# Designing a nanobody against a PemK/MazF family toxin

The target is a type II toxin-antitoxin system PemK/MazF family toxin from Campylobacter upsaliensis.

Target sequence: MILTRQGEIWLVNFYPSVGSEIQKLRPAVIVDDDSLATKMQNIRFIIPITSWRDKFDKHKAFIKIDSNQANGLSNTSAFSIKQAKYASLTRFHKKIGFVEQDLIIKLHERFIYFLNPYLKIVDSRFN

Starting nanobody, numbered sequentially along its chain: DVQLQASGGGSVQAGGSLRLSCVASQNISSFWYMGWYRQVPGSQRERVALILGRVTDYAGSVEGRFTISRDNAKNSIYLQMNNLKPEDSAVYYCRASDDGDYWGQGTQVTVSS

Predicted starting complex, target first:
């Protein structure tokens, strides 16, 4: 059983075939709460990461992230918010880095925007 | 329109070494990862080694003997293969992946006992 934490970036297998030698691996960030995740579920909620493209600028479905040593990304990238999904831990291949909590909060806010743009996240650190 | 050119294959005696090269037609920092795969006739293509940023990953059968590396200035990745065994004989393919998925033409490695 692999240990996973919110904010970690993993290479995740998005290919439908189980047991295939040719897997389509994509980077993705874990965004669900660690305390609510249970070993009996064996799933985590992830947001896939793609290479940055200029057409993503000002597009609400994408959040830009520059590569650095902590996140392990090769290039300037984008979180693809509308492709968020649950994935089985059996699809998690290798951890490559992590992102900080402030970015995770931004990802949560943007995901909530697509579910219901009238909802407001209140950050208790600033009440 | 991404092109990958693999080279460096050949014939070698068991215990020998070879170095494979793969040159990309674009800046390799734009890919999520690159890597080497191999295929023997009648089998599926299998992962040998991957490189993404500072992270490398190896198949268990080659760990400790093979080393993947990257040279961004030359838009190239390499596979140093040491202590080669007859079971390493295969066609080796270079792969680069982002939203798309790109493969080189392959280079033959033959290891004689």
């Amino acid at each position: 059983m692999i240990l996973t934490r919110q904010g970690e970036i993993w290479l995740v297998n998005f290919y439908p075939s189980v047991g295939s030698e040719i897997q389509k691996l994509r980077p993705a960030v874990i965004v669900d709460d660690d305390s609510l995740a249970t070993k009996m579920q064996n799933i985590r909620f992830i947001i896939p990461i793609t290479s940055w493209r200029d057409k993503f600028d000002k597009h609400k479905a994408f959040i830009k992230i520059d590569s650095n040593q902590a996140n392990g990304l090769s290039n300037t990238s984008a979180f693809s918010i509308k492709q968020a999904k649950y994935a089985s831990l059996t699809r998690f291949h290798k951890k490559i880095g992590f992102v900080e909590q402030d970015l995770i909060i931004k990802l949560h806010e943007r995901f909530i925007y697509f579910l219901n743009p009238y909802l407001k996240i209140v950050d208790s650190r600033f009440n | 329109d991404v092109q990958l050119q693999a080279s460096g294959g050949g014939s070698v005696q068991a215990g020998g070494s070879l170095r494979l090269s793969c040159v990309a037609s674009q800046n390799i920092s734009s890919f999520w990862y690159m890597g080497w795969y191999r295929q023997v006739p009648g089998s599926q293509r299998e992962r040998v080694a991957l490189i993404l940023g500072r992270v490398t990953d190896y198949a268990g059968s080659v760990e400790g003997r093979f080393t993947i590396s990257r040279d961004n200035a030359k838009n190239s990745i390499y596979l140093q293969m040491n202590n080669l065994k007859p079971e390493d004989s295969a066609v080796y393919y270079c792969r680069a992946s982002d939203d798309g998925d790109y493969w080189g033409q392959g280079t033959q490695v033959t290891v004689s006992s």

All structures and outcomes here are computed predictions, and none has been measured.

## Trial 1

What happens with R54P+D99E, in CDR2 and CDR3 of the nanobody? Computed binding goes down relative to the template, the best design so far. Binder Arg54 rests against target Gln69, while binder Asp99 hydrogen-bonds to target Thr50 and forms a salt bridge with target Arg53. The mutant has no reliable predicted placement. Proline restricts the backbone and glutamate extends the acid's reach, so either could disturb the fit.

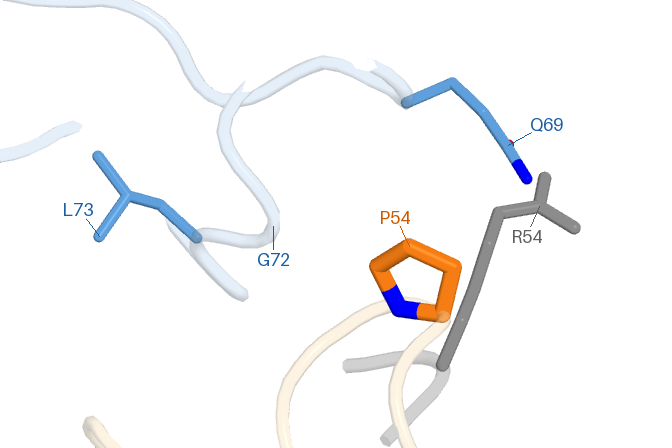
R54P near target Gln69, Gly72 and Leu73, with the old side chain gray, the new one orange and target residues blue. In every panel, a dashed line is a polar contact in that particular model; a bond that most other predictions lack is treated as absent in the text.

## Trial 2

How does G53S+D101M fare? It is computed to be unfavorable. Binder Gly53 in CDR2 only grazes target Gly72 and Ser74, and binder Asp101 in CDR3 lies just within reach of target Lys24. The mutant's position is uncertain. Serine may crowd a tight turn, or methionine may forfeit a useful attraction to the lysine.

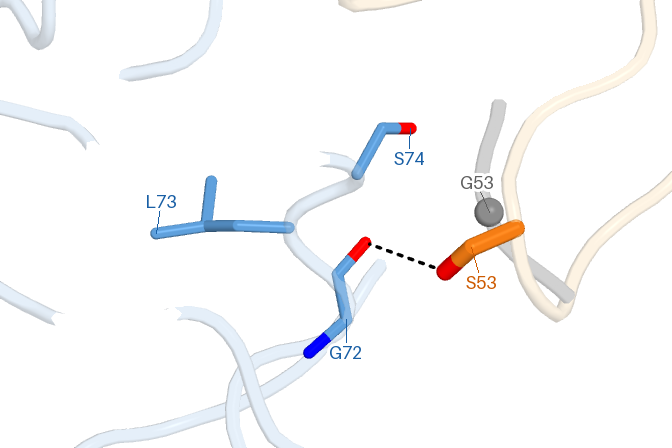
G53S beside target Gly72, Leu73 and Ser74.

## Trial 3

What about V55T+D101V? Computed binding goes down, and the binder no longer docks convincingly. Its Val55, in CDR2, packs against target Lys94 and Ile96; threonine has a similar shape but swaps a methyl for a hydroxyl. Binder Asp101 again loses its charge near target Lys24, though the two effects cannot be separated.

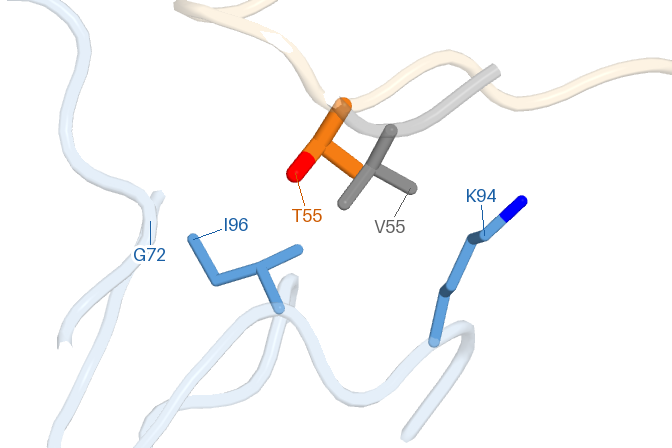
V55T with target Gly72, Lys94 and Ile96.

## Trial 4

What does D99G do alone? This mutation is computed to be unfavorable, leaving the binding geometry unresolved. Glycine has no side chain to make binder Asp99's bonds with target Thr50 and Arg53, and it may also loosen CDR3.

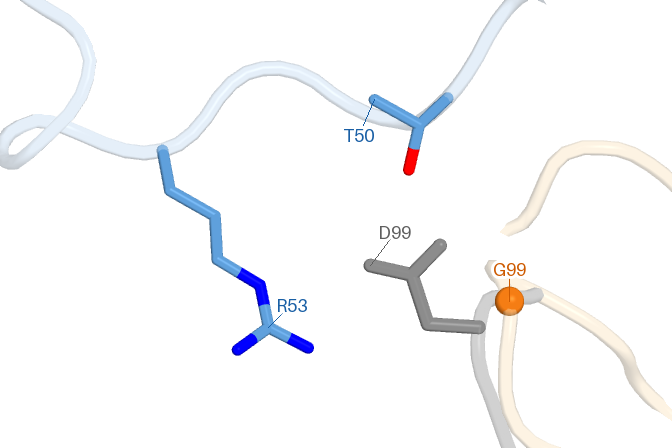
D99G near target Thr50 and Arg53.

## Trial 5

Does S97A, also in CDR3, make a difference? Computed binding stays about the same, and the template is unchanged. Serine and alanine both just brush target Lys24. Binder Asp99 loses its salt bridge to target Arg53, which suggests that this charge pair is dispensable.

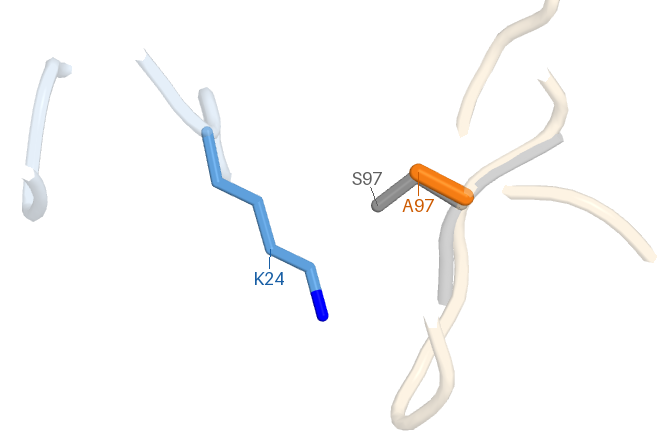
S97A next to target Lys24.

## Trial 6

How does D99I compare with the template? Computed binding goes down, with no dependable model of the complex. Isoleucine offers nonpolar bulk where binder Asp99 meets target Thr50 and Arg53. Given the glycine result and the apparently dispensable salt bridge, aspartate's hydrogen bond to Thr50 may be what counts.

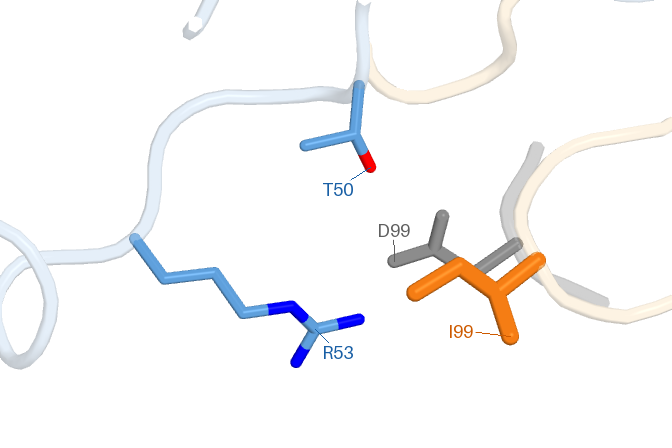
D99I near target Thr50 and Arg53.

## Trial 7

What follows from S30R+V55T, in CDR1 and CDR2? Computed binding goes up, and this design becomes the template. Binder Arg30 keeps the backbone hydrogen bonds that serine made to target Ser51 and Asn75. Binder Thr55 still packs on target Lys94 but loses valine's contact with Ile96. These contacts do not explain the gain, and neither mutation can claim it alone. Threonine is evidently tolerable here, which casts some suspicion on D101V in trial 3.

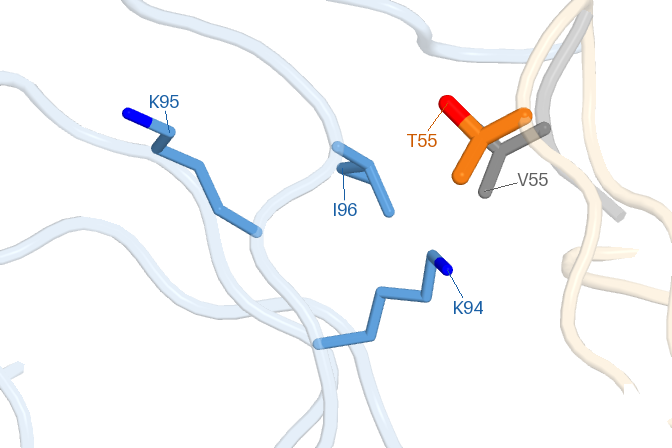
V55T with target Lys94, Lys95 and Ile96.

## Trial 8

What is the effect of T55I+D57P in CDR2? The pair is computed to be strongly unfavorable, and no clear docking emerges. In the template, binder Thr55 leans on target Lys94, while binder Asp57 packs against target His93 and Lys94, hydrogen-bonding to the first and forming a salt bridge with the second. Proline cannot supply those polar interactions, a plausible cause, although the larger isoleucine may contribute.

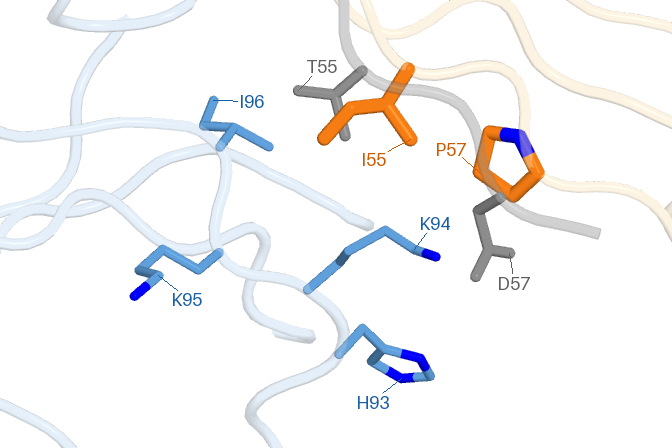
T55I+D57P beside target His93, Lys94, Lys95 and Ile96.

## Trial 9

Where does M34V+T55R lead? Computed binding goes down, and the mutant cannot be placed with confidence. Binder Met34 in CDR1 has no lasting target contact, so valine might act through the nanobody's own packing. Arginine in place of binder Thr55 brings a positive charge toward target Lys94, which could repel it.

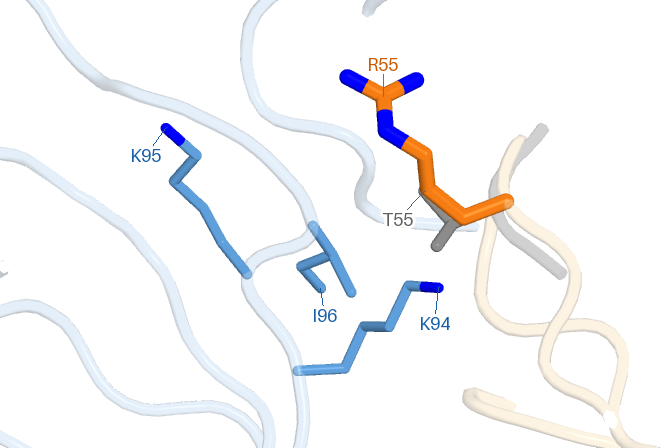
T55R near target Lys94, Lys95 and Ile96.

## Trial 10

How does the binder respond to F31G+R54K? Computed binding drops sharply, leaving its orientation in doubt. Binder Phe31 in CDR1 only skims target Ser74 and Asn75, and binder Arg54 packs on target Gln69. Such modest contacts hardly explain the drop. The ring may support the loop's shape, or lysine may be a poor substitute for arginine's flat tip.

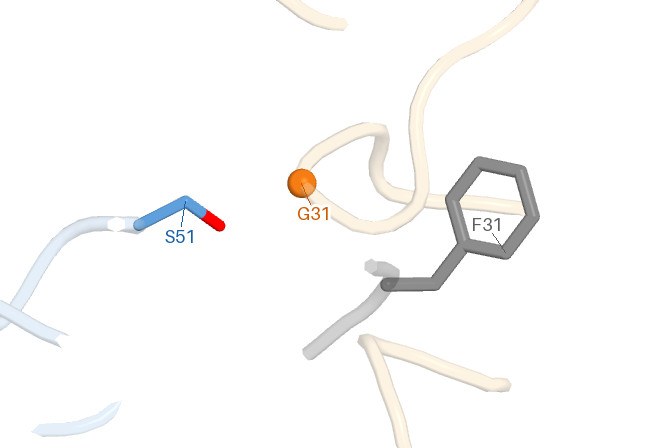
F31G near target Ser51.

## Trial 11

Does Y33F, which removes a single hydroxyl from CDR1, matter? It is computed to be unfavorable, and the docking becomes uncertain. Binder Tyr33 packs on target Leu11 and Leu25, as phenylalanine could in principle. In the starting design, however, the tyrosine also hydrogen-bonds to the backbone of Leu25, hinting that its hydroxyl helps seat the ring.

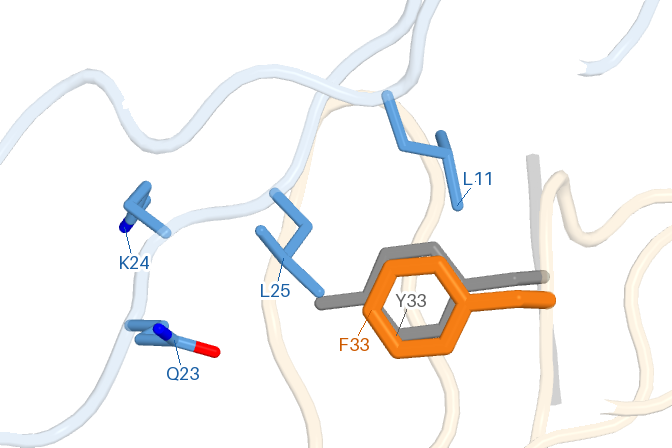
Y33F among target Leu11, Gln23, Lys24 and Leu25.

## Trial 12

What comes of G100D in CDR3? Computed binding goes down. Binder Gly100 makes a backbone hydrogen bond to target Lys24, whereas aspartate makes only glancing contact despite its complementary charge. Elsewhere, binder Phe31 takes over from Gly53 in forming a backbone hydrogen bond to target Ser74, and binder Trp32 gains packing on target Ile49 and Ser51. Glycine's conformational freedom may be worth more than these additions.

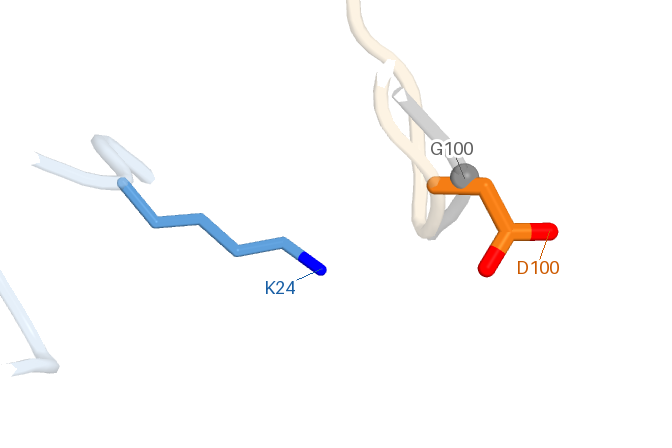
G100D next to target Lys24.

## Trial 13

And S97E+D98E, in the same loop? Computed binding falls a long way, with no trustworthy arrangement of the two proteins. In this template, binder Ser97 hydrogen-bonds to target Lys24, as does the backbone of binder Asp98. Two longer acidic side chains may crowd or distort the loop, outweighing any attraction to the lysine.

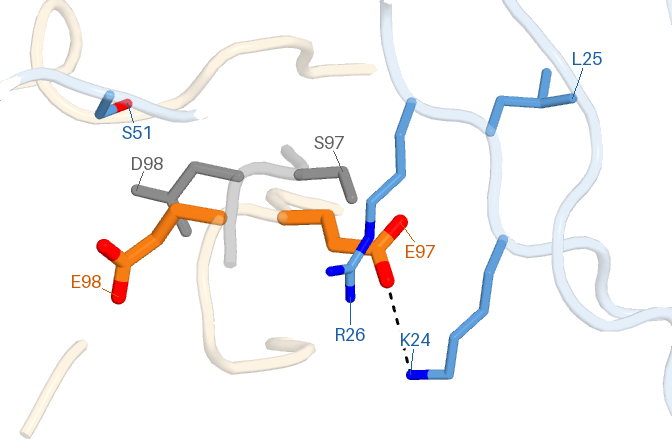
S97E+D98E with target Lys24, Leu25, Arg26 and Ser51.

## Trial 14

What does T56F+D57S do in CDR2? It is computed to be highly unfavorable, and the binder's placement is unclear. Binder Thr56 makes a backbone hydrogen bond to target Lys94, which a bulky ring might displace. Serine lacks the charge of binder Asp57, the partner of target His93 and Lys94. Both large losses involving Asp57 point toward its importance, but each includes a second mutation.

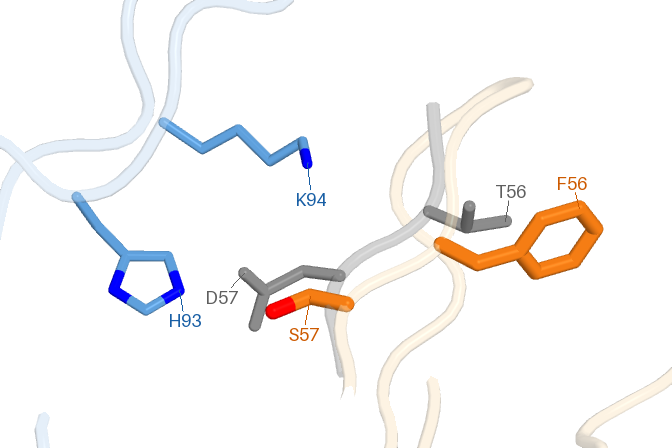
T56F+D57S beside target His93 and Lys94.

## Trial 15

How does W32F+T55D turn out? Computed binding goes down, and the model settles on no firm arrangement. Binder Trp32 in CDR1 lies against target Arg26, Pro27 and Thr50, a surface that phenylalanine would probably cover less fully. Aspartate in place of binder Thr55 could attract target Lys94 but may pack poorly along its hydrocarbon stem. Either could be responsible.

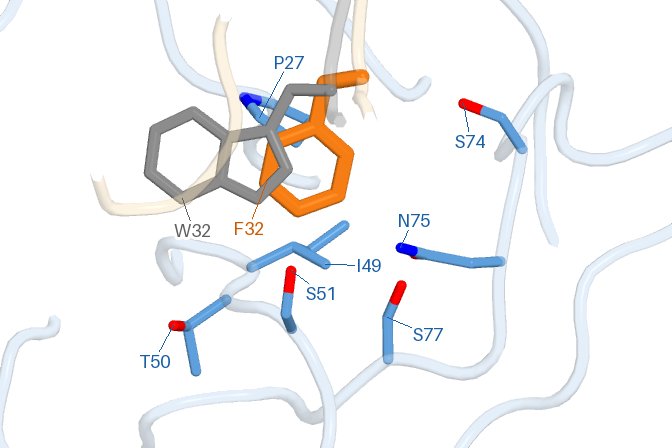
W32F with target Pro27, Ile49, Thr50 and Ser51.

## Trial 16

What is the result of L52G+D101Y? Computed binding goes down steeply, without a credible docked structure. Binder Leu52 in CDR2 packs on target Leu11 and Ile96, and glycine removes that side chain while making the backbone more flexible. Tyrosine replaces binder Asp101's charge with bulk near target Lys24. The blame cannot be divided between them.

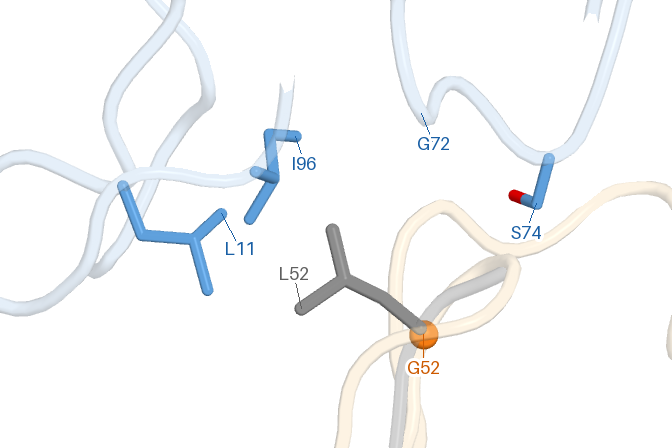
L52G near target Leu11, Gly72, Ser74 and Ile96.

## Trial 17

What happens with L52A by itself? It is computed to be strongly favorable and enters the template. Alanine makes only faint contact with target Leu11 and Ile96, where leucine packed, but other binder residues engage: Leu50 packs on target Leu11, Tyr37 packs on target Ile22, and Trp32 hydrogen-bonds to target Ser51. The backbone hydrogen bonds from binder Arg30 to target Ser51 and binder Thr56 to target Lys94 disappear.

A smaller side chain may let the surfaces settle together better. If so, trial 16 suffered either because glycine is too flexible or because of D101Y.

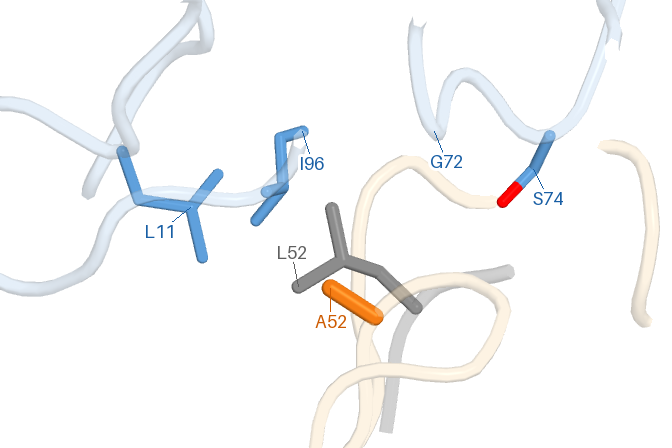
L52A near target Leu11, Gly72, Ser74 and Ile96.

## Trial 18

What does S29N+S97A bring to CDR1 and CDR3? Computed binding goes up, and both mutations join the template. Binder Ser29 only grazes target Ser74 and Asn75, while Asn29 makes a backbone hydrogen bond to Asn75. Binder Ala97 packs on target Lys24, which serine merely brushes in the preceding template. Binder Arg47, in the framework, gains hydrogen bonding to target Glu21. Binder Arg95 loses its bond to the backbone of target Gln23, and binder Asp99 its salt bridge to target Arg53.

S97A was neutral in trial 5, but on a different template, so the credit stays with the pair.

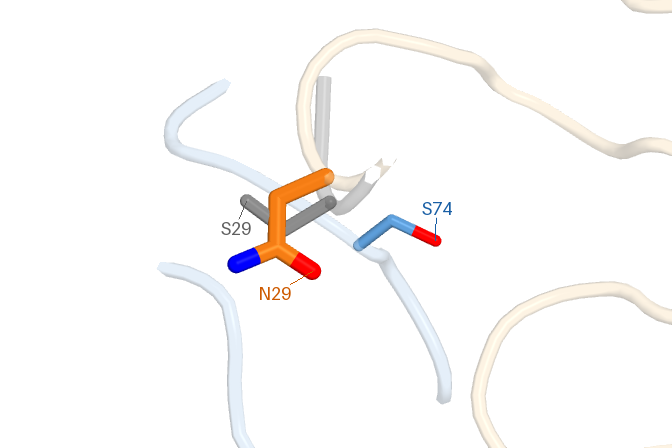
S29N near target Ser74.

## Trial 19

How does R95E, at the base of CDR3, fare? The charge reversal is computed to be unfavorable. Binder Arg95 hydrogen-bonds to the backbone of target Ile22, while glutamate holds no stable target contact. Binder Arg47 also loses its bonds to target Glu21. Arginine can donate a hydrogen bond to a backbone carbonyl and glutamate cannot, so the mutation probably loosens the hold on this loop.

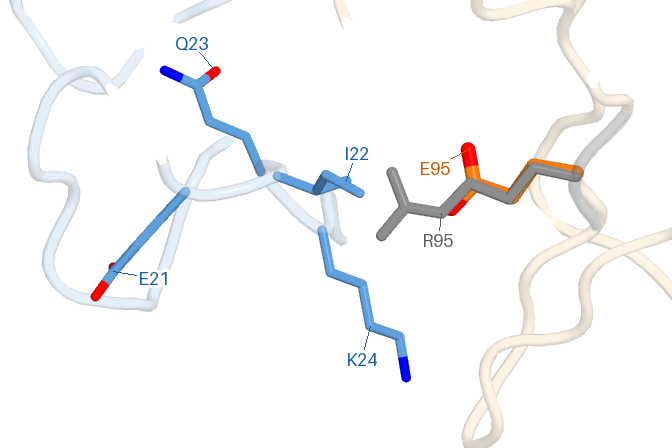
R95E with target Glu21, Ile22, Gln23 and Lys24.

## What this target wants from a binder

The best design is the template from trial 18, carrying S29N+S30R+L52A+V55T+S97A. Its computed binding is far above that of the start, and its interface is predicted with confidence.

Final sequence: DVQLQASGGGSVQAGGSLRLSCVASQNINRFWYMGWYRQVPGSQRERVALIAGRTTDYAGSVEGRFTISRDNAKNSIYLQMNNLKPEDSAVYYCRAADDGDYWGQGTQVTVSS

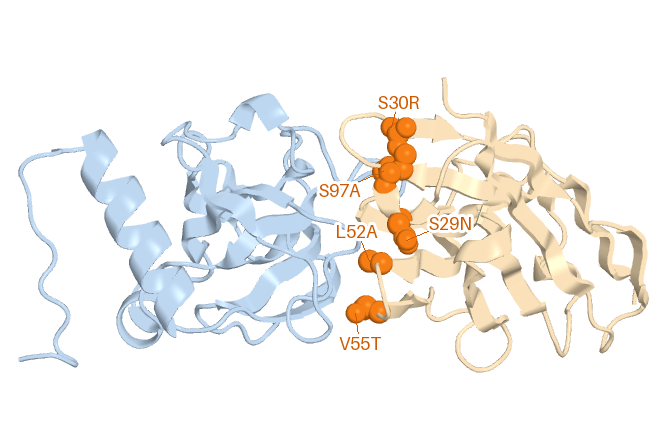
The whole final complex, with the target pale blue, the binder pale orange and side chains that differ from the start as orange spheres.

The predictions favor aromatic residues in CDR1: Trp32 against target Arg26, Pro27 and Thr50, and Tyr33, with its hydroxyl, against target Leu11 and Leu25. Binder residues 29 and 30 hold target Asn75 through their backbones.

In CDR2, they favor a small alanine at position 52, the clearest single gain, with binder Leu50 covering target Leu11. A compact Thr55 suits target Lys94 and Ile96, and acidic Asp57 appears to suit target His93 and Lys94.

Around the target loop from Glu21 to Leu25, the favored binder uses Arg47 and Arg95 for hydrogen bonds to the backbone, framework Tyr37, Arg45 and Trp103 to pack on Ile22, and a small Ala97 against Lys24. Nearby, it keeps Gly100 and a short, polar Asp99 facing target Thr50.

The predictions disfavor removing Tyr33's hydroxyl, replacing Asp99, or putting an acid at binder position 95 or 100. Prolines in CDR2 and substitutions of binder Asp57 or Asp101 also look risky, although that evidence comes only from paired mutations.